The target is an acyl-CoA thioesterase from Bradymonadales, or possibly one domain of it. The binder is a minibinder of 93 residues.

Target sequence: MNASNPFSTTLRVRGYELDVFGHVNNAVYLNYFEHCRWEAFGQLGGDVRKSDAQMVVRKLSVEYMAAAFLFDEIEVSLWIERLGRTSATFGQSLRRVADGQVLATAEFVMVTIDASGRPVEVPQWLREQHQA

Starting binder sequence: GPPVYRLTIEPDPARMTIDPSLTFTDEEASLLLGSGDRDDATIRRLAEAAAAIPATVEYALRRSAAGDPEKRAILRSQAEEQASQLLARLRRH

Folding the sequences together gives this model.
Amino acid sequence: MNASNPFSTTLRVRGYELDVFGHVNNAVYLNYFEHCRWEAFGQLGGDVRKSDAQMVVRKLSVEYMAAAFLFDEIEVSLWIERLGRTSATFGQSLRRVADGQVLATAEFVMVTIDASGRPVEVPQWLREQHQA
Amino acid sequence: GPPVYRLTIEPDPARMTIDPSLTFTDEEASLLLGSGDRDDATIRRLAEAAAAIPATVEYALRRSAAGDPEKRAILRSQAEEQASQLLARLRRH
């Protein structure tokens, strides 16, 4: 799972996601990125509801490029930039399906923690996806 | 095309950085320097960028392991100040 062969999912903009200017609120782009990560974890990582470890955000960077509008169909993509022992750096993008316009790109540095908040090793499925 | 702006947040209080390093288009740069026409669409996008800073900080804080209320308050205050400074630059020119 890399930038050339990412995990992807699609969503359609909803009316309550718009701001007063009629554009998707830029903070909502973060929810779209997170949605894609949850879809990937669910499809590739087994039953996440049984895990006693979770990934939390250590750092994020988002480059906002274009607005999204009501009923736009958006392809959200996810790939692994780097893996450490307890951390994963994800690259992500939003692209409008209809015209191929990139709406945003992002990098998320995440840390795997246990129920006590202590760093633990990244899930093995992430290592397998990084090497594939 | 080039990004309208970039927002980088590291919610770890020991390394708190809010860098709303905006990548301005030539049109946006001209507006901010007071040499271009006032384009309402460009002003709205810059205002949206400014408004996104506090919301993005809040998102990052809710999704991080850092739970120190005092350090979180500092990061929120810095985000609000940066948003206000960007908006003030728009109003001056």

The site on the target includes a strand running from Val56 to Tyr64, a neighbouring helix bearing Asn26, Leu30, Glu34 and Arg37, and a loop bearing Asp19, Phe21 and His23. The starting binder lays its first strand alongside the target's strand and sets its second helix against the site.

All structures and outcomes here are computed, not measured, and each change in binding reflects how a structure prediction model judges that variant's interface. Every design mutates the baseline, the best binder so far, which at first is the starting sequence.

## Design 1

What happens when the binder's Leu7 goes to Val, Arg45 to Glu and Thr56 to Asn?

Prediction: Binding is greatly reduced. In the baseline, Leu7 lies in the first strand and pairs its backbone with the target's Val62. In the second helix, Thr56 rests against the target's Leu30, while Arg45 has no lasting partner. The model cannot place the variant reliably, so its new contacts are unknown. The more polar Asn may suit Leu30 poorly, but the three effects cannot be separated.

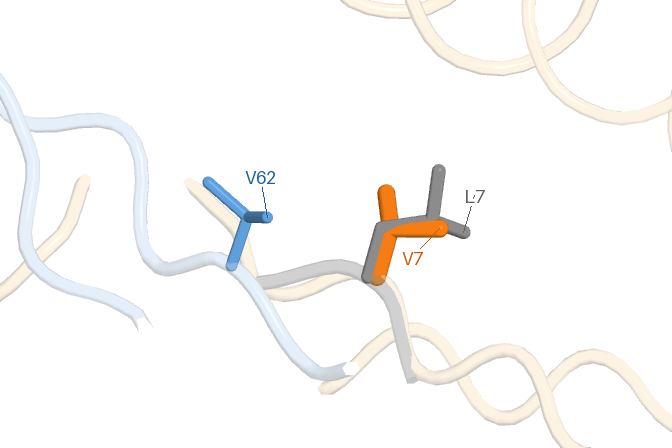
Leu7 to Val beside the target's Val62, with the old side chain in gray, the new one in orange and target residues in blue. Here and below, any dashes link polar atoms that lie close in one sampled model; the text goes by what most predictions agree on, which may be fewer bonds.

## Design 2

How does the binder fare with Gly1 to Asp, Arg6 to Ala and Ser64 to Asp?

Prediction: It is far less likely to bind, by the model, and takes no dependable position. Arg6, in the first strand, lies against the target's Glu63 and forms a salt bridge with it, which Ala cannot do. The loop residues Gly1 and Ser64 only graze the target, at Met65 and at Val56 and Val57 respectively. The lost charge pair is a plausible cause, though the added acids may contribute.

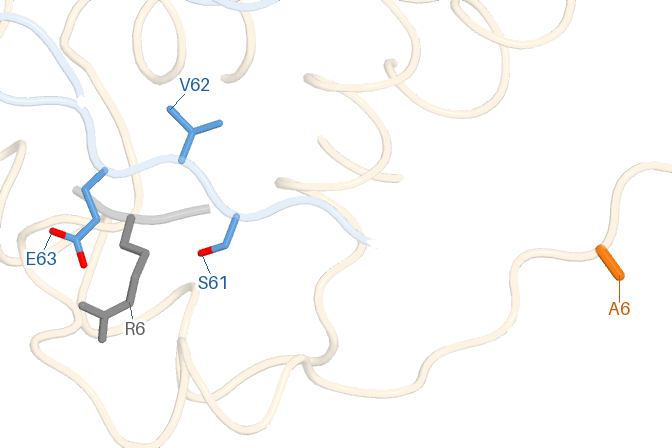
Arg6 to Ala, laid onto the baseline's pose, with the target's Ser61, Val62 and Glu63.

## Design 3

What follows from Tyr59 to Gln, Arg63 to Ser and Ala65 to Ser?

Prediction: The design is predicted to bind worse, with an uncertain placement. Tyr59, on the binder's second helix, lies against the target's Leu30 and Leu60 and hydrogen bonds to Glu34 and Arg37. One turn along, Arg63 forms a salt bridge with Glu34 and meets Val57 through both close contact and a backbone hydrogen bond. The loop residue Ala65 only brushes Val56 and Val57. Gln lacks the ring and Ser the charge and reach, so either helix mutation could be responsible.

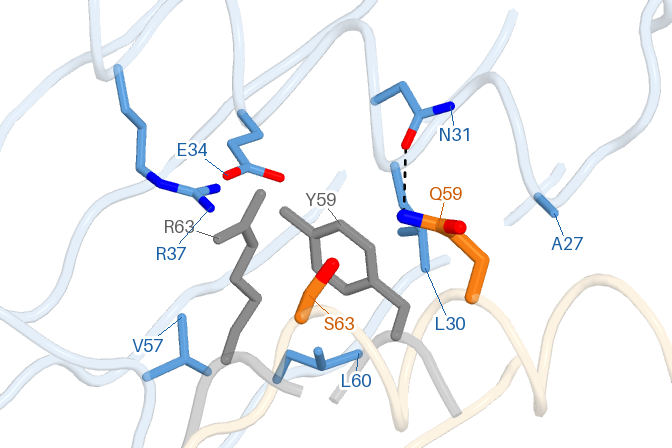
Tyr59 to Gln and Arg63 to Ser, with target residues including Leu30, Glu34, Arg37, Val57 and Leu60.

## Design 4

What is the effect of Ile9 to Ser, Arg45 to Glu and Tyr59 to Lys?

Prediction: Binding is sharply reduced, and no trustworthy complex emerges. Ile9, in the binder's first strand, pairs its backbone with the target's Leu60 and also presses against that residue. Ser offers little nonpolar surface for this, and Lys59 would put a charge where a ring covered two leucines. Arg45 has no regular contact to lose, and no single mutation can be blamed.

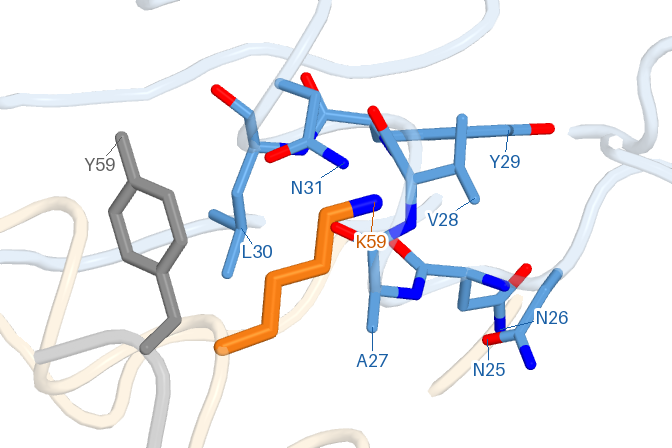
Tyr59 to Lys, laid onto the baseline's pose, with the target's Asn25 through Asn31.

## Design 5

What comes of Tyr5 to Trp, Arg6 to Met and Tyr59 to Leu?

Prediction: The model expects much worse binding and leaves the arrangement unresolved. The binder's Tyr5, in the first strand, hydrogen bonds to the target's Asn26, and it both pairs its backbone with Tyr64 and leans on it. Trp is bulkier and has no hydroxyl, Met6 cannot form the salt bridge with Glu63, and Leu59 has no polar tip for Glu34 and Arg37. Nonpolar bulk apparently does not make up for this set of losses.

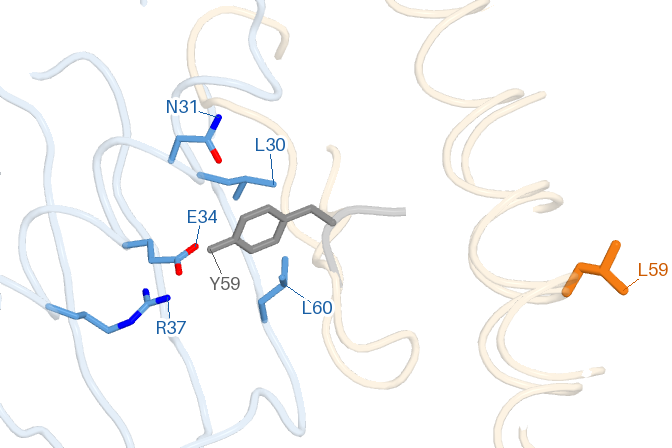
Tyr59 to Leu, laid onto the baseline's pose, with the target's Leu30, Asn31, Glu34, Arg37 and Leu60.

## Design 6

What does Tyr59 to Arg do by itself?

Prediction: Binding is reduced, and this time the cause is a single position. Arg could in principle pair with the target's Glu34, but it would also bring positive charge near Arg37, and the model finds no convincing placement. The likely lesson is that this spot needs both features of Tyr: a ring for Leu30 and Leu60, and a neutral hydroxyl that can donate and accept hydrogen bonds.

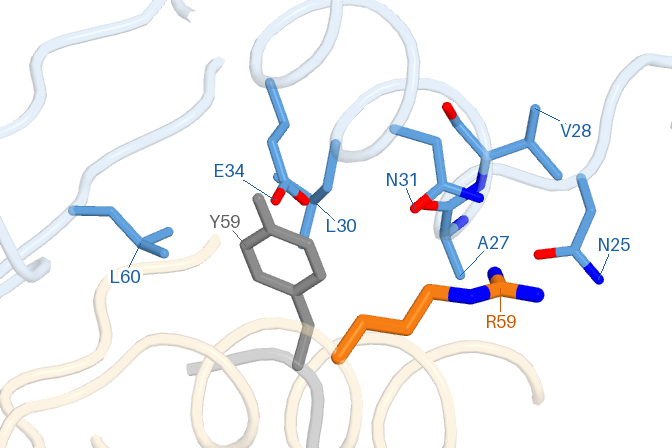
Tyr59 to Arg, with target residues including Leu30, Asn31, Glu34 and Leu60.

## Design 7

How do Tyr5 to Glu, Arg15 to Met, Glu48 to Asp and Arg63 to Leu act together?

Prediction: They make the binder much less likely to bind, by the model, and its position becomes unclear. Glu5 has no ring to set against the target's Tyr64, and Leu63 has no charge for Glu34. Glu48, on the second helix, hydrogen bonds to the target's His23, which the shorter Asp may not reach. Arg15, in the second strand, makes no sustained contact. Any of several losses could explain the result.

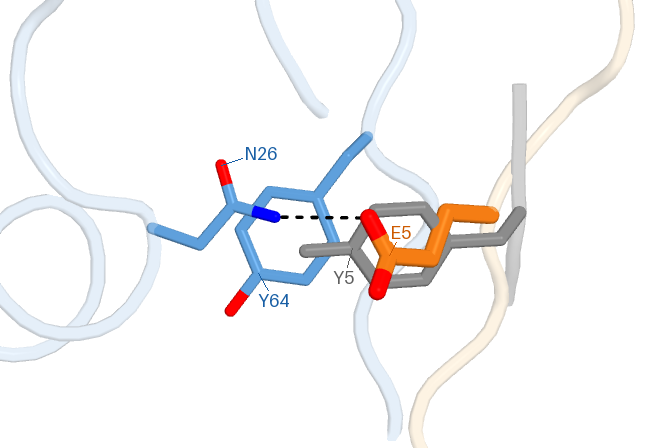
Tyr5 to Glu, with the target's Asn26 and Tyr64.

## Design 8

What happens with Arg63 to Ile alone?

Prediction: This design is predicted to bind worse, without a well-defined complex. Ile might still touch the target's Val57, but it cannot form the salt bridge with Glu34, and its branched side chain is less suited to a helix. The Ser and Leu tried here also lack the charge, which supports the inference that a long, positive side chain matters.

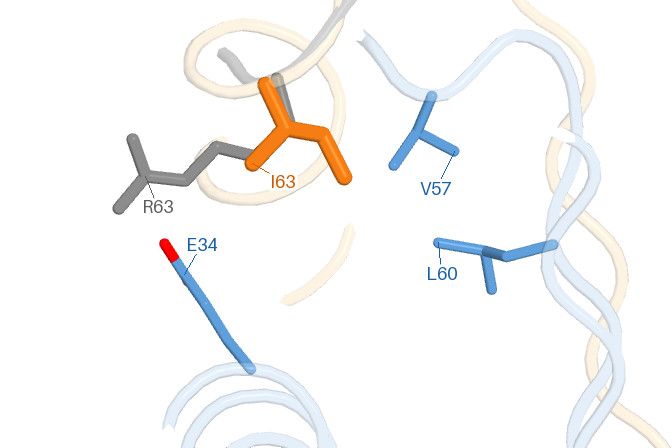
Arg63 to Ile, with the target's Glu34, Val57 and Leu60.

## Design 9

What results from Tyr5 to Met, Arg6 to Asn, Leu7 to Gly and Tyr59 to Thr?

Prediction: Binding is heavily reduced, and the model cannot settle where the binder sits. The mutations remove the rings that meet the target's Tyr64, Leu30 and Leu60, along with the charge facing Glu63. Gly7 could still pair with Val62, but its flexibility may loosen the strand. Their individual shares are unknown.

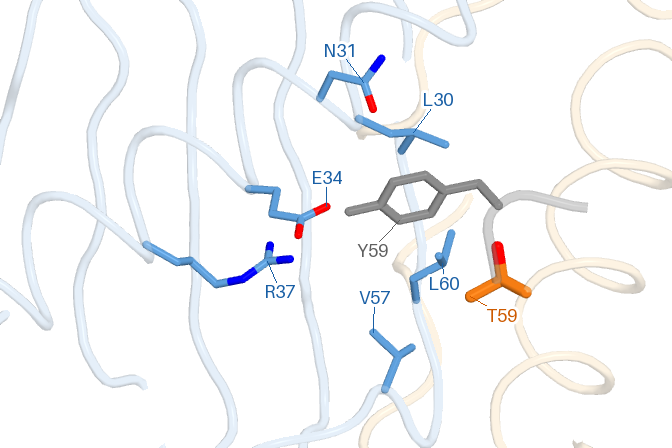
Tyr59 to Thr, laid onto the baseline's pose, with target residues including Leu30, Glu34, Arg37 and Leu60.

## Design 10

How does the binder respond to Glu48 to Asp, Ala55 to Val and Ala65 to Ile?

Prediction: It is less likely to bind, by the model, and its placement is doubtful. Asp48 keeps a negative charge near the target's Asp19 while shortening the reach toward His23. Ala55, in the second helix, just skims the target's Ala27, as Ala65 does Val56 and Val57. Larger branched residues might crowd these spots, but that is not separable from the effect of Asp48.

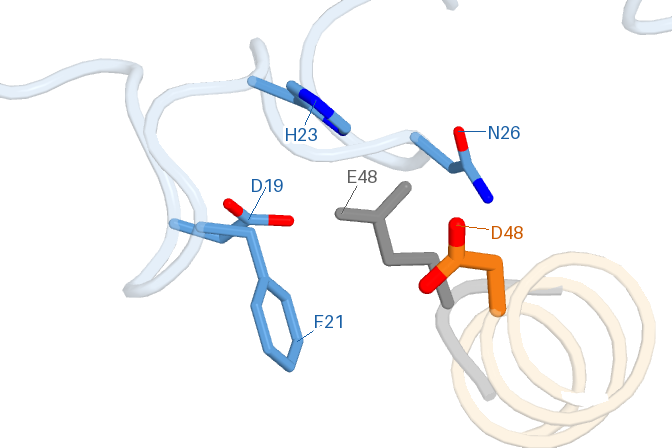
Glu48 to Asp, with the target's Asp19, Phe21, His23 and Asn26.

## Design 11

What about Tyr5 to Phe, Glu48 to Lys and Tyr59 to Glu?

Prediction: Binding is reduced, with no reliable structure to inspect. Lys48 would relieve the like-charge pairing with the target's Asp19, but might forfeit the bond to His23. Phe5 lacks the hydroxyl to offer Asn26, and Glu59 brings an acid toward Glu34 and the two leucines. Any benefit from the charge reversal at 48 is hidden by the combination.

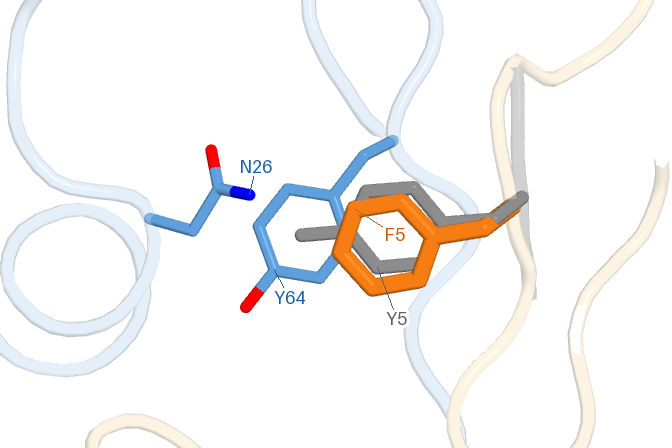
Tyr5 to Phe, with the target's Asn26 and Tyr64.

## Design 12

What does Leu7 to Lys do on its own?

Prediction: The model expects far worse binding and cannot position the binder with any certainty. Leu7's contact with the target's Val62 is through the backbone, which Lys shares, so the contacts do not explain the loss. Perhaps the leucine side chain helps hold the strand in place. That would also fit the designs containing the smaller Val and Gly here.

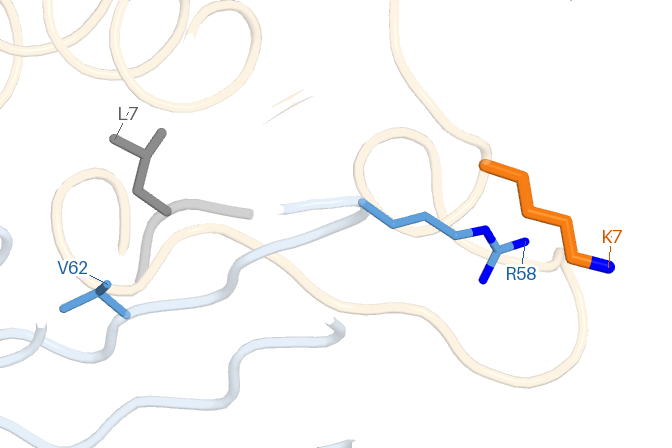
Leu7 to Lys, laid onto the baseline's pose, with the target's Arg58 and Val62.

## Design 13

What is the outcome of Tyr5 to Phe, Tyr59 to Leu, Ala60 to Leu and Ser64 to Ala?

Prediction: The variant is predicted to bind worse, and its pose is unsettled. Both tyrosine hydroxyls are gone, and with them presumably the bonds to the target's Asn26, Glu34 and Arg37. The binder's Ala60, in the second helix, lightly touches the target's Leu60, so enlarging it may cause crowding. Ser64 has little contact to lose. None of these mutations is isolated.

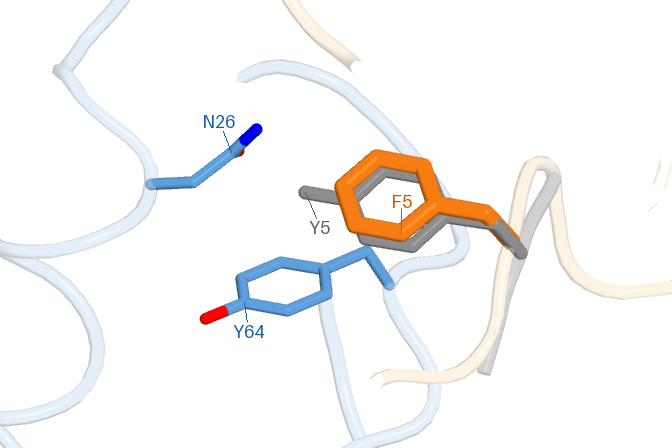
Tyr5 to Phe, shown with Asn26 and Tyr64 of the target.

## Design 14

What happens with Val4 to Leu alone?

Prediction: Binding is improved, and this design becomes the baseline. Position 4, in the binder's first strand, forms a backbone hydrogen bond with the target's Tyr64 both before and after. The longer Leu may fit better near the target's Met65, but its contacts are unchanged and do not establish a reason.

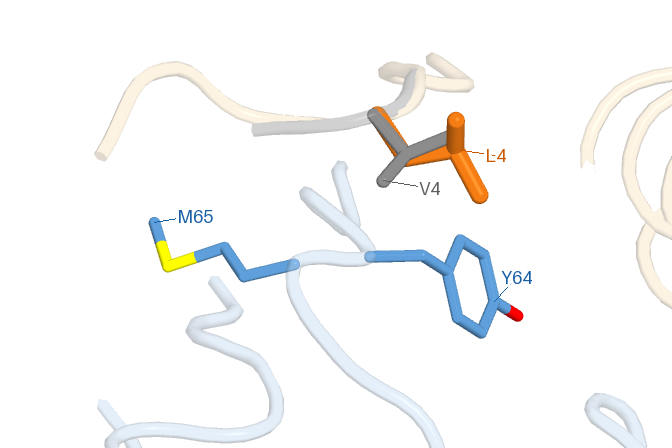
Val4 to Leu, with the target's Tyr64 and Met65.

## Design 15

How do Leu4 to Val, Tyr5 to Phe, Glu48 to Arg and Tyr59 to Met affect the binder?

Prediction: It is far less likely to bind, by the model, and has no credible placement. Val4 undoes the previous gain, and neither Phe5 nor Met59 can supply a tyrosine's hydroxyl. In this baseline Glu48 nestles against the target's Phe21 and His23 as well as hydrogen bonding to His23, a fit Arg may disturb. The cause may be shared, and Leu4 stays in the baseline.

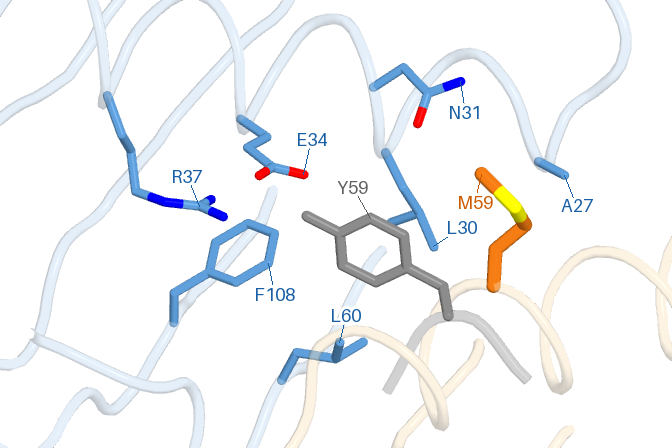
Tyr59 to Met, with target residues including Leu30, Glu34, Arg37, Leu60 and Phe108.

## Design 16

What follows from Gly1 to Phe, Pro2 to Glu and Ile9 to Val?

Prediction: The design is predicted to bind better, and all three mutations enter the baseline. At the binder's tip, Phe1 reaches the target's Gln101, where Gly had no lasting contact, and position 2 remains unengaged. Val9 keeps the backbone bond to the target's Leu60 but loses Ile's close contact with it. Unlike the Ser tried earlier, Val remains nonpolar and favors a strand, which may be why it is tolerated. The gain cannot be assigned to one mutation.

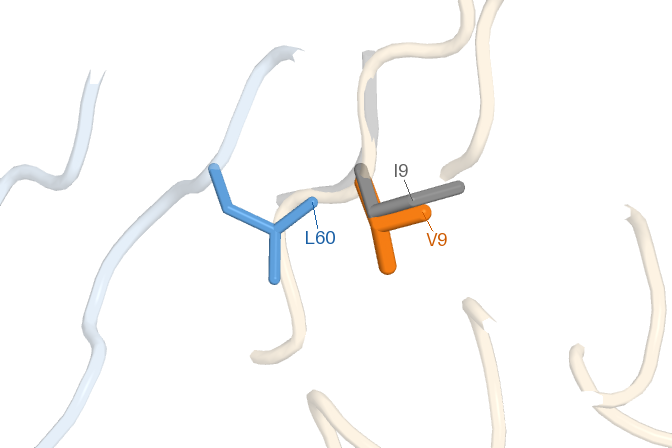
Ile9 to Val, with the target's Leu60.

## Design 17

What is the effect of Phe1 to Gly, Pro11 to Val, Pro13 to Ala and Met16 to Leu?

Prediction: Binding is improved, and these mutations are kept. Pro11, just past the binder's first strand, only brushes the target's Val57, Arg58 and Lys59, whereas Val11 lies against Arg58 and forms a backbone hydrogen bond with it. Proline has no backbone NH, so replacing it plausibly lets the strand pairing extend, although no design isolates this.

Gly1 gives up the Gln101 contact and only grazes Met65, so Phe1 seems dispensable. Position 13, in a loop, and position 16, in the second strand, stay clear of the target. Elsewhere, the binder's Ala47 gains contact with Phe21, and Thr56 loses a hydrogen bond it had in the baseline to Tyr64.

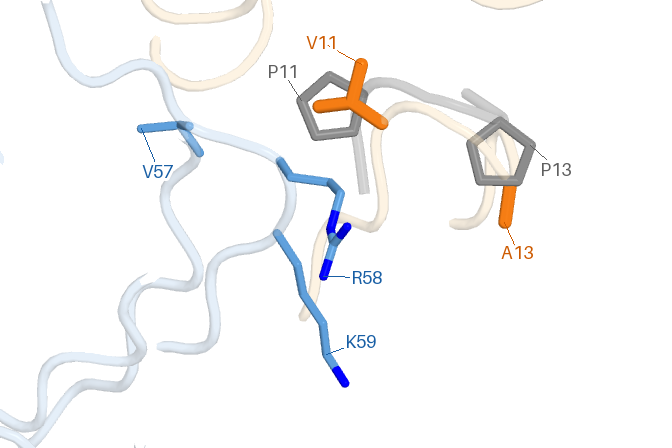
Pro11 to Val and Pro13 to Ala, with the target's Val57, Arg58 and Lys59.

## What the target wants

Design 17 is the best overall. It is predicted to bind far better than the start, and the model is confident of its interface. It carries Pro2 to Glu, Val4 to Leu, Ile9 to Val, Pro11 to Val, Pro13 to Ala and Met16 to Leu.

Final binder sequence: GEPLYRLTVEVDAARLTIDPSLTFTDEEASLLLGSGDRDDATIRRLAEAAAAIPATVEYALRRSAAGDPEKRAILRSQAEEQASQLLARLRRH

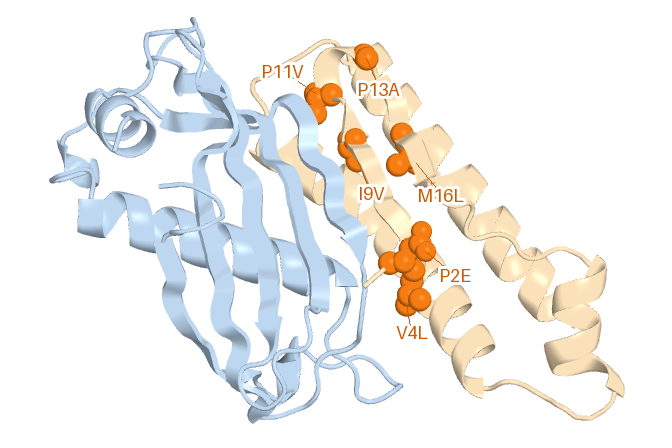
The final complex, with the target in pale blue, the binder in pale orange and side chains that differ from the start as orange spheres.

The predictions favor a binder strand that pairs with the target's backbone from Tyr64 to Arg58. Along it they favor Leu4, which in the final design touches Met65, and the retention of Leu7, each supported by a single mutation. Combined mutations give weaker support for Tyr5 against Asn26 and Tyr64, positive Arg6 opposite Glu63, and nonpolar, strand-forming residues at 9 and 11. In the final design Val9 rests against Leu60, and Val11 against Arg58.

On the binder's second helix, the predictions favor Tyr59, with its ring against Leu30 and Leu60 and its hydroxyl at Glu34 and Arg37, and Arg63 paired with Glu34. Glu48 at His23 is worth keeping despite nearby Asp19, though it is never tested alone. They argue against a charge at 7 or 59, an uncharged residue at 63 and, more tentatively, stripping the tyrosine hydroxyls or leaving a proline where the strand pairing could continue.